The target is the bacterial large ribosomal subunit protein bL21.

Target sequence: MYAIVETGGMQFKVFPRHIIRVPKLDVEEGKRINLEKVLLLQDGKKTLIGSPEVKGAKVIAEVLSHGKEGKVVVFKMKKRKNYRRKRGHRQSYTDLLIKEVLGPKKT

Starting antibody Fv, numbered sequentially along each chain: VH: QVQLVESGPEMRKPGESLKISCKTSGYNFDDFWIAWVRQLPGKGLQWMGIIYAREDFIRYHPSVQGHVTMSTDSSLTTAYLQWSSLKASDTGIYYCARDGDDDSDHDGFGSWGQGTLVTVSS VL: DIQLTQSPDSLAVSLGERATINCKSSQSLLNSDSGKNDLAWYQHKSGQPPKLLFFWGSKRASGVSDRFSGSGSGTDFTLTIDNLQAEDVALYYCQHVFVLPYNFGQGTKLEIK

Predicted complex (target, then binder):
């Protein structure tokens, strides 16, 4: 079973026991969260496709850690000028352990 | 038939290094977590940490962080536990375990190695 | 970190009688959305590796006698062994698998009275 979730304006394919790195969430390490923006859910037999979300589906995760991605310094030298792509901004991230992928409950 | 076979008993002196192994078979090594669990003399079971080769992820229990190192070799389907400098207080039985069981996908430990006795004395 | 406290630390029970072991968690282990409790029970006999008895609090693992039962939810869990047999002499542990680290309880020693 897997799902496609949206968080931080990005989409992620998630499976139980997997770790995904998402844009930083304001949640303490060691806490559980729900990812409720489920765009697609595959249960091995059928695919549920959201319009735009699969209502009632959710993904339960544990917040493992937070951090910032390392700077990427790419030197591009041009004939007449020293063009250097030095950027001081780093993307903050959260590592999530996917615990459960839950489909909609039947009534 | 899921199997976890640990390396044999070890005797060492304090300050010596040691690496013990947990050879797995009967399942896809990268799909499951391997935990290390120890029992020191007169104590209960202690979860030491867990490793997941697929994501190159390790988490140690705070009580052993910095004292042991966990690693895997997916080509050999083997997990390792090692010490750079053993202490007499490391004497005990060390188990590897895989999460889940054959019937369901849960986070409990359904498959275990036979245990490795580690004895550290002068 | 979540701590588990078992009670009693040891007990002696006559053959054929009922043994009851309790486990209390410092935090709820219930996933309210799924209804599953992230608690497992293990039997550890001398000279053998631990054996999984229950997961999700009350779900029996494969090959476990129906004389054993797991119950409870949230913070309070119980392992019950009916019609106690000599082969049930062991140490018994609860373990949570809610959030890392996955700590065990301190263990309960079960003996024949």
């Amino acid at each position: 079973m897997y799902a496609i979730v949206e968080t931080g304006g990005m989409q992620f394919k998630v499976f139980p026991r997997h770790i995904i790195r998402v844009p930083k969430l304001d949640v303490e390490e060691g806490k559980r969260i729900n990812l409720e923006k489920v765009l697609l859910l595959q249960d091995g037999k059928k695919t549920l496709i959201g319009s735009p979300e699969v209502k009632g589906a959710k993904v339960i995760a544990e917040v493992l850690s937070h951090g910032k991605e390392g700077k990427v310094v790419v030197f591009k030298m041009k004939k007449r000028k020293n063009y250097r792509r030095k950027r001081g901004h780093r993307q903050s991230y959260t590592d999530l352990l996917i615990k459960e992928v839950l489909g909609p409950k039947k009534t | 038939q899921v199997q976890l076979v640990e390396s044999g008993p070890e005797m060492r002196k304090p300050g010596e290094s040691l690496k013990i192994s947990c050879k797995t078979s009967g399942y896809n090594f990268d799909d499951f977590w391997i935990a290390w669990v120890r029992q020191l003399p007169g104590k209960g079971l202690q979860w030491m940490g867990i490793i997941y080769a697929r994501e190159d992820f390790i988490r140690y229990h705070p009580s052993v962080q910095g004292h042991v190192t966990m690693s895997t070799d997916s080509s050999l389907t083997t997990a390792y536990l090692q010490w750079s400098s053993l202490k007499a207080s490391d004497t005990g039985i060390y188990y590897c375990a895989r999460d889940g069981d054959d019937d369901s996908d849960h986070d409990g430990f359904g498959s275990w190695g036979q245990g490795t006795l580690v004895t550290v004395s002068s | 970190d979540i701590q588990l406290t078992q009670s009693p630390d040891s007990l002696a029970v006559s053959l054929g009688e009922r043994a009851t072991i309790n486990c209390k968690s410092s935090q709820s282990l219930l996933n309210s959305d799924s209804g599953k409790n992230d608690l497992a029970w293990y039997q550890h006999k001398s000279g053998q590796p631990p054996k999984l008895l229950f997961f999700w609090g009350s779900k029996r693992a494969s090959g476990v006698s129906d004389r054993f039962s797991g119950s409870g939810s949230g913070t309070d869990f119980t392992l019950t062994i009916d019609n106690l047999q000599a082969e049930d002499v062991a140490l018994y542990y609860c373990q949570h698998v809610f959030v890392l680290p996955y700590n065990f309880g301190q263990g309960t020693k079960l003996e024949i009275k």

All structures and outcomes described here come from comparing computed models, and none is measured.

The first variant, VH G100E/VL N31I/VL F98Y, is predicted to be strongly unfavorable for binding. In the starting design, VL N31 hydrogen-bonds to target R32, VL F98 lies against that arginine and bonds to it through the backbone, and VH G100 grazes target R17. Isoleucine cannot supply a side-chain hydrogen bond, but the variant cannot be placed reliably on the target, so the cause remains open.

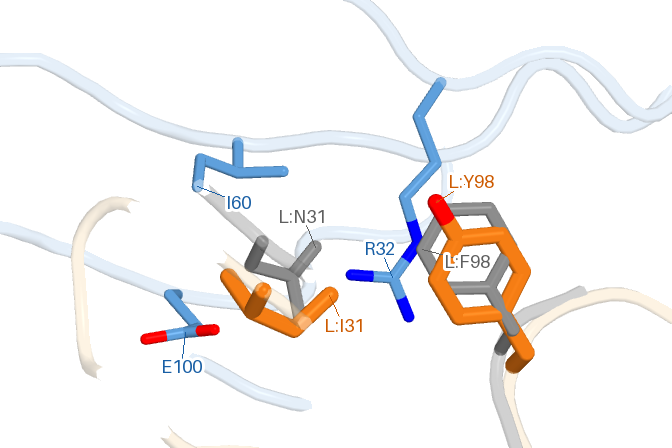
VL F98Y and VL N31I are shown with target R32, I60 and E100, with old side chains in gray, new ones in orange and target residues in blue. In every panel, a dashed line is a polar contact in that particular model; a bond that most other predictions lack is treated as absent in the text.

Against the starting design, the VH E55F variant wins on predicted affinity. The glutamate in CDR-H2 touches only target I19, whereas phenylalanine extends across I19, I20 and R21. An aromatic ring probably suits this partly nonpolar strand better than a carboxylate does. Although the salt bridge from VH D107 to target K99 is lost, this variant becomes the working design.

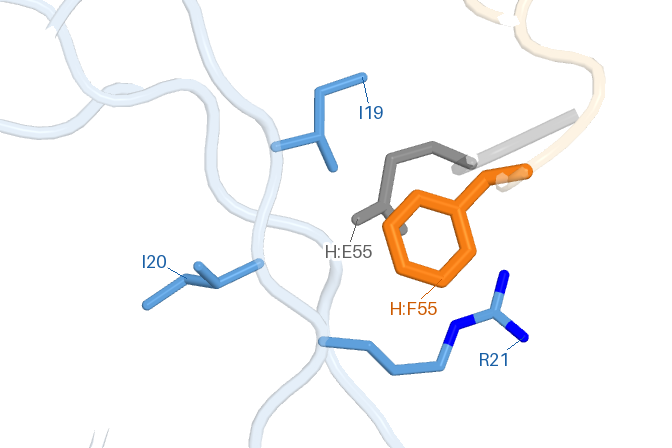
VH E55F is shown with target I19, I20 and R21, with the old binder superimposed on the new pose.

For the VH G100W variant, modelled affinity falls relative to the working design. This CDR-H3 glycine has no persistent contact, while tryptophan reaches target F15, R17 and H18. The added contacts do not explain the decline; the loop may need the small size or flexibility of glycine, which is retained.

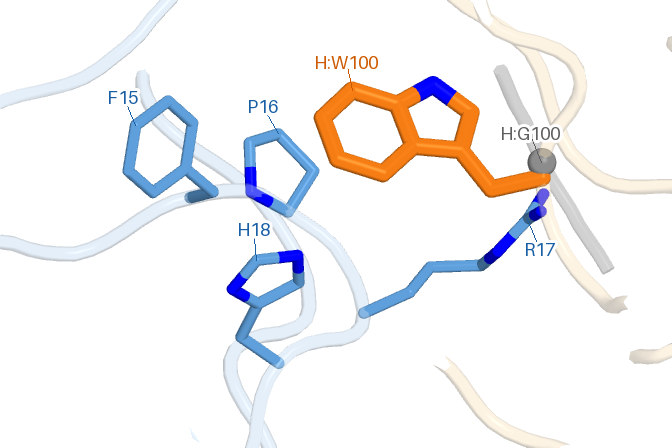
VH G100W is shown with target F15, P16, R17 and H18.

VL F98W improves predicted binding. In the working design, this CDR-L3 phenylalanine only brushes target K99, but tryptophan rests against target R32 and forms a backbone hydrogen bond with it. The larger ring plausibly offers the arginine a better surface. Neighboring VL V99 also gains contact with target E62, and the mutation is carried forward.

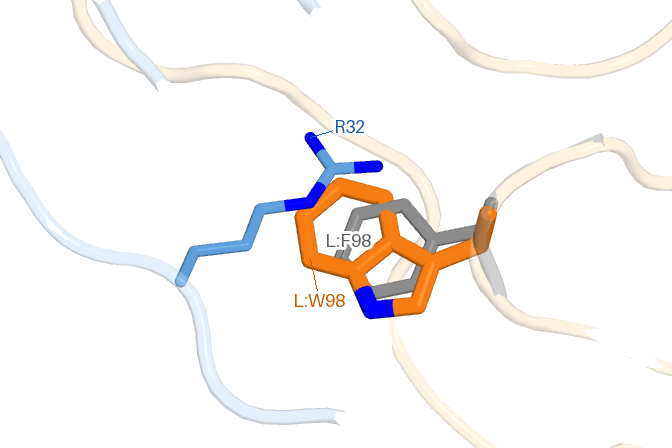
VL F98W is shown with target R32, with the old binder superimposed on the new pose.

VL W98E is expected to render the binder less potent at binding the target. Glutamate gives up both interactions with target R32 and only skims K99. The pose shifts, and VH R59 loses its hydrogen bond to the backbone of target L64. A complementary charge thus seems a poor substitute for a broad ring beside this arginine, and tryptophan stays.

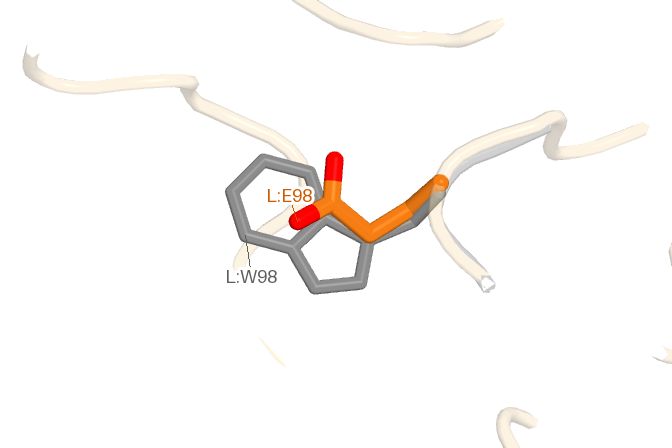
VL W98E is shown with no target residue near enough to be drawn.

In modelled binding, the VH E55-restoring variant VH F55E/VH D56N/VL W98F is severely impaired. VH position 55 trades contacts with target I19, R21 and D95 for a marginal touch on I19. VL F98 still meets target R32 but lacks the backbone hydrogen bond, and VH position 56 has no stable contact in either form. Undoing two earlier gains probably explains the loss, although a contribution from VH D56N cannot be excluded. The working design is kept.

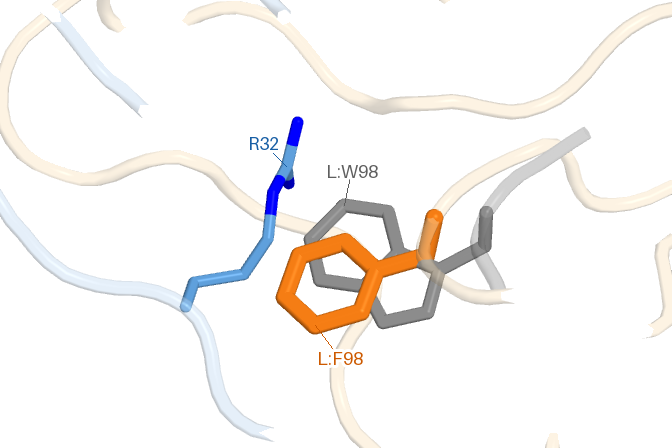
VL W98F is shown with target R32.

VH F32Y/I34L/Y52S is computed to be favorable for binding. In CDR-H1, VH Y32 settles against target R17, which phenylalanine scarcely reached, while VH position 34 has no lasting contact before or after. Serine at VH position 52 gives up the tyrosine's contacts with target H18 and I19, and VH F55 gains target H18 while leaving R21 and D95. Removing one ring may make room for another, but the individual effects are not separated. All three mutations enter the working design.

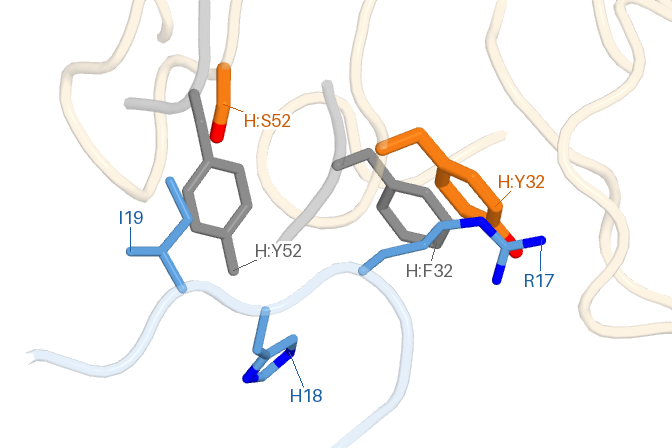
VH Y52S and VH F32Y are shown with target R17, H18 and I19.

Against this working design, the VH W33F/D99E/D107E variant wins on predicted affinity. VH F33 preserves the nonpolar contacts with target I19 and L97, though it loses the tryptophan's hydrogen bond to the R17 backbone. In CDR-H3, VH E99 lies against target R17, which aspartate only grazed. VH E107 keeps the salt bridge to target K99 and adds close contact with both R17 and K99. The extra methylene of each glutamate may improve its reach toward these basic residues, although no single mutation can be credited. All three are retained.

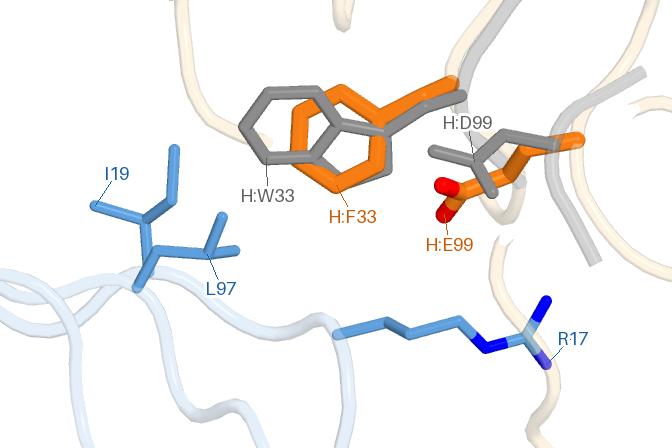
VH W33F and VH D99E are shown with target R17, I19 and L97.

For the VL L100R variant, computed affinity falls sharply. Arginine preserves the leucine's backbone hydrogen bond to target E62 and adds a salt bridge to that residue, but it also brings a positive charge close to target K99. Repulsion, perhaps with the cost of burying a charged group, appears to outweigh the new ion pair. Leucine is kept.

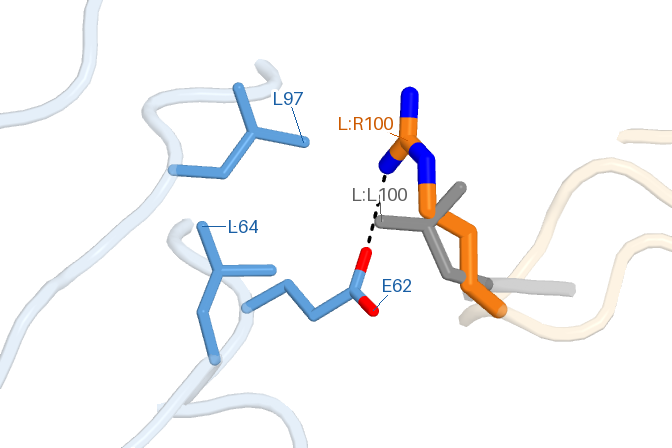
VL L100R is shown with target E62, L64 and L97.

VH D105Y has essentially no effect on predicted binding. The CDR-H3 aspartate contacts target P16, whereas tyrosine contacts the adjacent R17. This looks like an even exchange, suggesting that an acid is not essential here, and the mutation is not adopted.

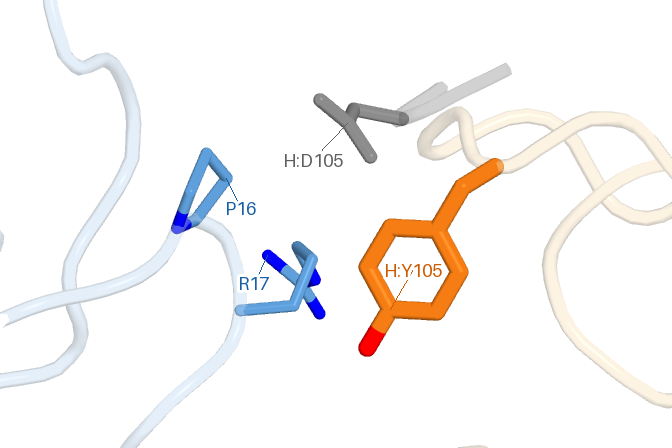
VH D105Y is shown with target P16 and R17.

VL N31R is expected to make the binder less potent at binding than the working design. The CDR-L1 asparagine hydrogen-bonds to target R32 and sits against E100. Arginine forms a salt bridge with target E100, but replaces the hydrogen bond with a like charge near R32, and the bridge from VH E107 to target K99 also disappears. As at VL position 100, pairing with an acid seems not to repay crowding a basic neighbor, so asparagine stays.

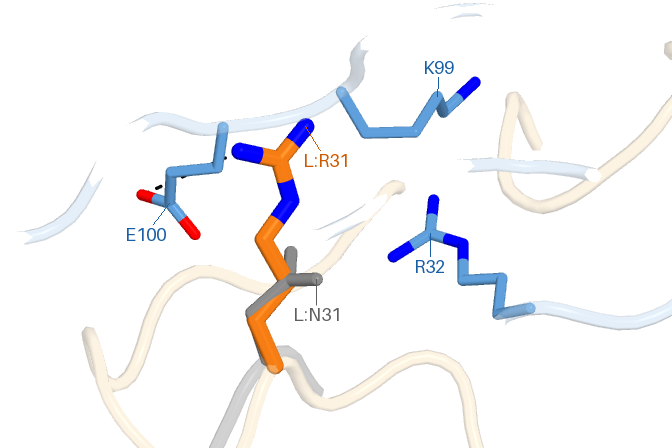
VL N31R is shown with target R32, K99 and E100.

In terms of modelled binding, the VH D101S variant is effectively unchanged. Neither aspartate nor serine holds a contact with the target from this CDR-H3 position, and the only other difference is that VH D105 moves from target P16 to R17. The working design keeps its aspartate.

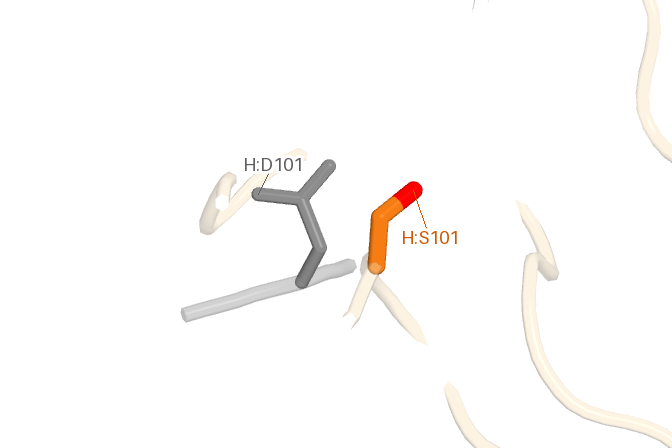
VH D101S is shown with no target residue within drawing distance.

VH F33L/R54I/D105E is predicted to be highly unfavorable for binding. VH L33 still reaches target L97 but no longer I19, and VH I54 loses the arginine's faint contact with target H18. VH E105 gains a salt bridge to target R17, while VL N31 loses its hydrogen bond to target R32 and forms one to E100. Poorer coverage of the nonpolar patch is a plausible cause, although it is not tested alone. None of these mutations is kept.

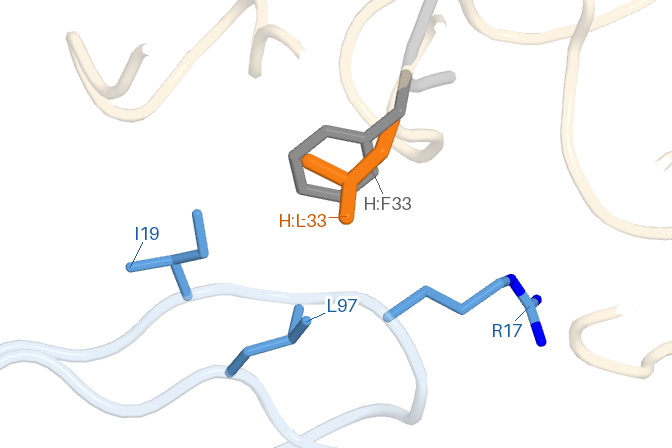
VH F33L is shown with target R17, I19 and L97.

Against the working design, the VH F57W/VH D105V/VL D33T variant loses heavily on computed affinity. VH W57 contacts target I19 and L64 just as phenylalanine did, and VH V105 loses touch with target P16. VL T33 lies against target K58 and L102 but cannot reproduce the aspartate's salt bridges to K58 and K105. Their loss is the most visible explanation, although the two VH mutations may also contribute. The variant is set aside.

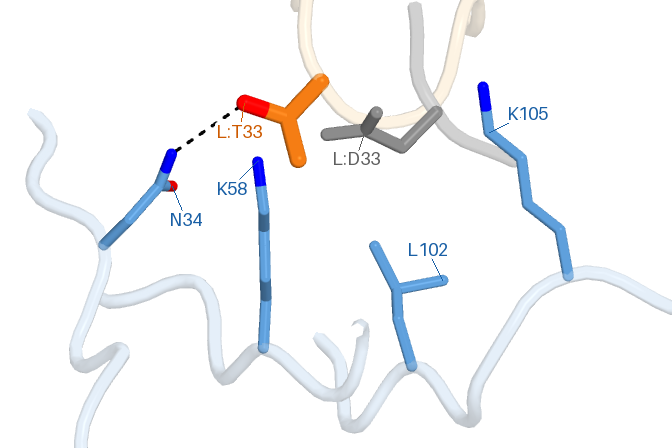
VL D33T is shown with target N34, K58, L102 and K105.

For the VL N31H variant, predicted affinity falls. Histidine contacts target I60 but gives up both the hydrogen bond to R32 and the contact with E100. Together with the arginine variant, this suggests that a compact, neutral amide fits the site better than a larger polar group, and asparagine is retained.

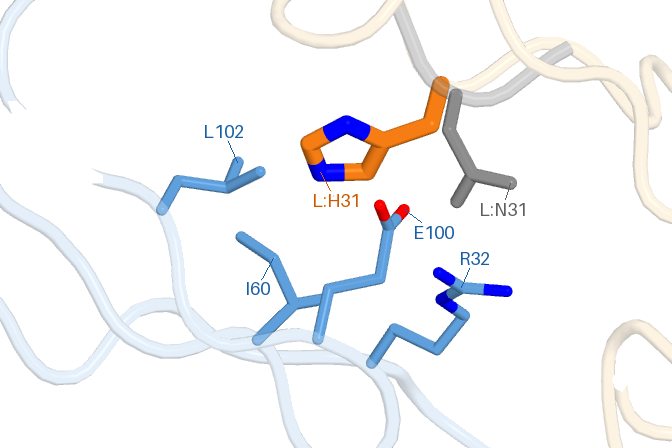
VL N31H is shown with target R32, I60, E100 and L102.

The best design overall carries VH F32Y/W33F/I34L/Y52S/E55F/D99E/D107E and VL F98W. It is predicted to bind far better than the starting design, and its interface is modelled with confidence.

Final sequence: VH: QVQLVESGPEMRKPGESLKISCKTSGYNFDDYFLAWVRQLPGKGLQWMGIISARFDFIRYHPSVQGHVTMSTDSSLTTAYLQWSSLKASDTGIYYCAREGDDDSDHEGFGSWGQGTLVTVSS VL: DIQLTQSPDSLAVSLGERATINCKSSQSLLNSDSGKNDLAWYQHKSGQPPKLLFFWGSKRASGVSDRFSGSGSGTDFTLTIDNLQAEDVALYYCQHVWVLPYNFGQGTKLEIK

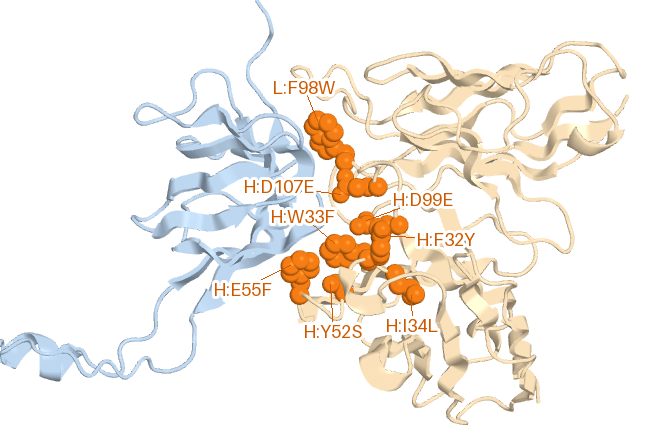
The whole final complex is shown with the target in pale blue, the binder in pale orange and the side chains that differ from the start as orange spheres.

The predictions favor a binder that covers the target's nonpolar strand residues with aromatic rings and meets its basic residues with acids. VH F33, F55 and F57 surround target I19 and extend to L97, H18 and L64, respectively, while VL W98 supports target R32. Of these, VH F55 and VL W98 have the firmest support, since each improves predicted binding as a single mutation. The favored acids, whose individual contributions are less certain, are VH E99 and E107 near target R17 and K99, VL D33 near target K58 and K105, and VL D38 near target R32. A small amide at VL position 31 and backbone hydrogen bonds from CDR-L3 to target R32, E62 and K99 accompany them.

The predictions disfavor arginine at VL positions 31 and 100, where it approaches a like charge, as well as histidine at VL position 31, tryptophan at VH position 100, and glutamate in place of the rings at VH position 55 or VL position 98. VH positions 101 and 105 tolerate the single mutations tried. Against this target, an added contact or salt bridge appears to help only when the side chain also suits the residues around it.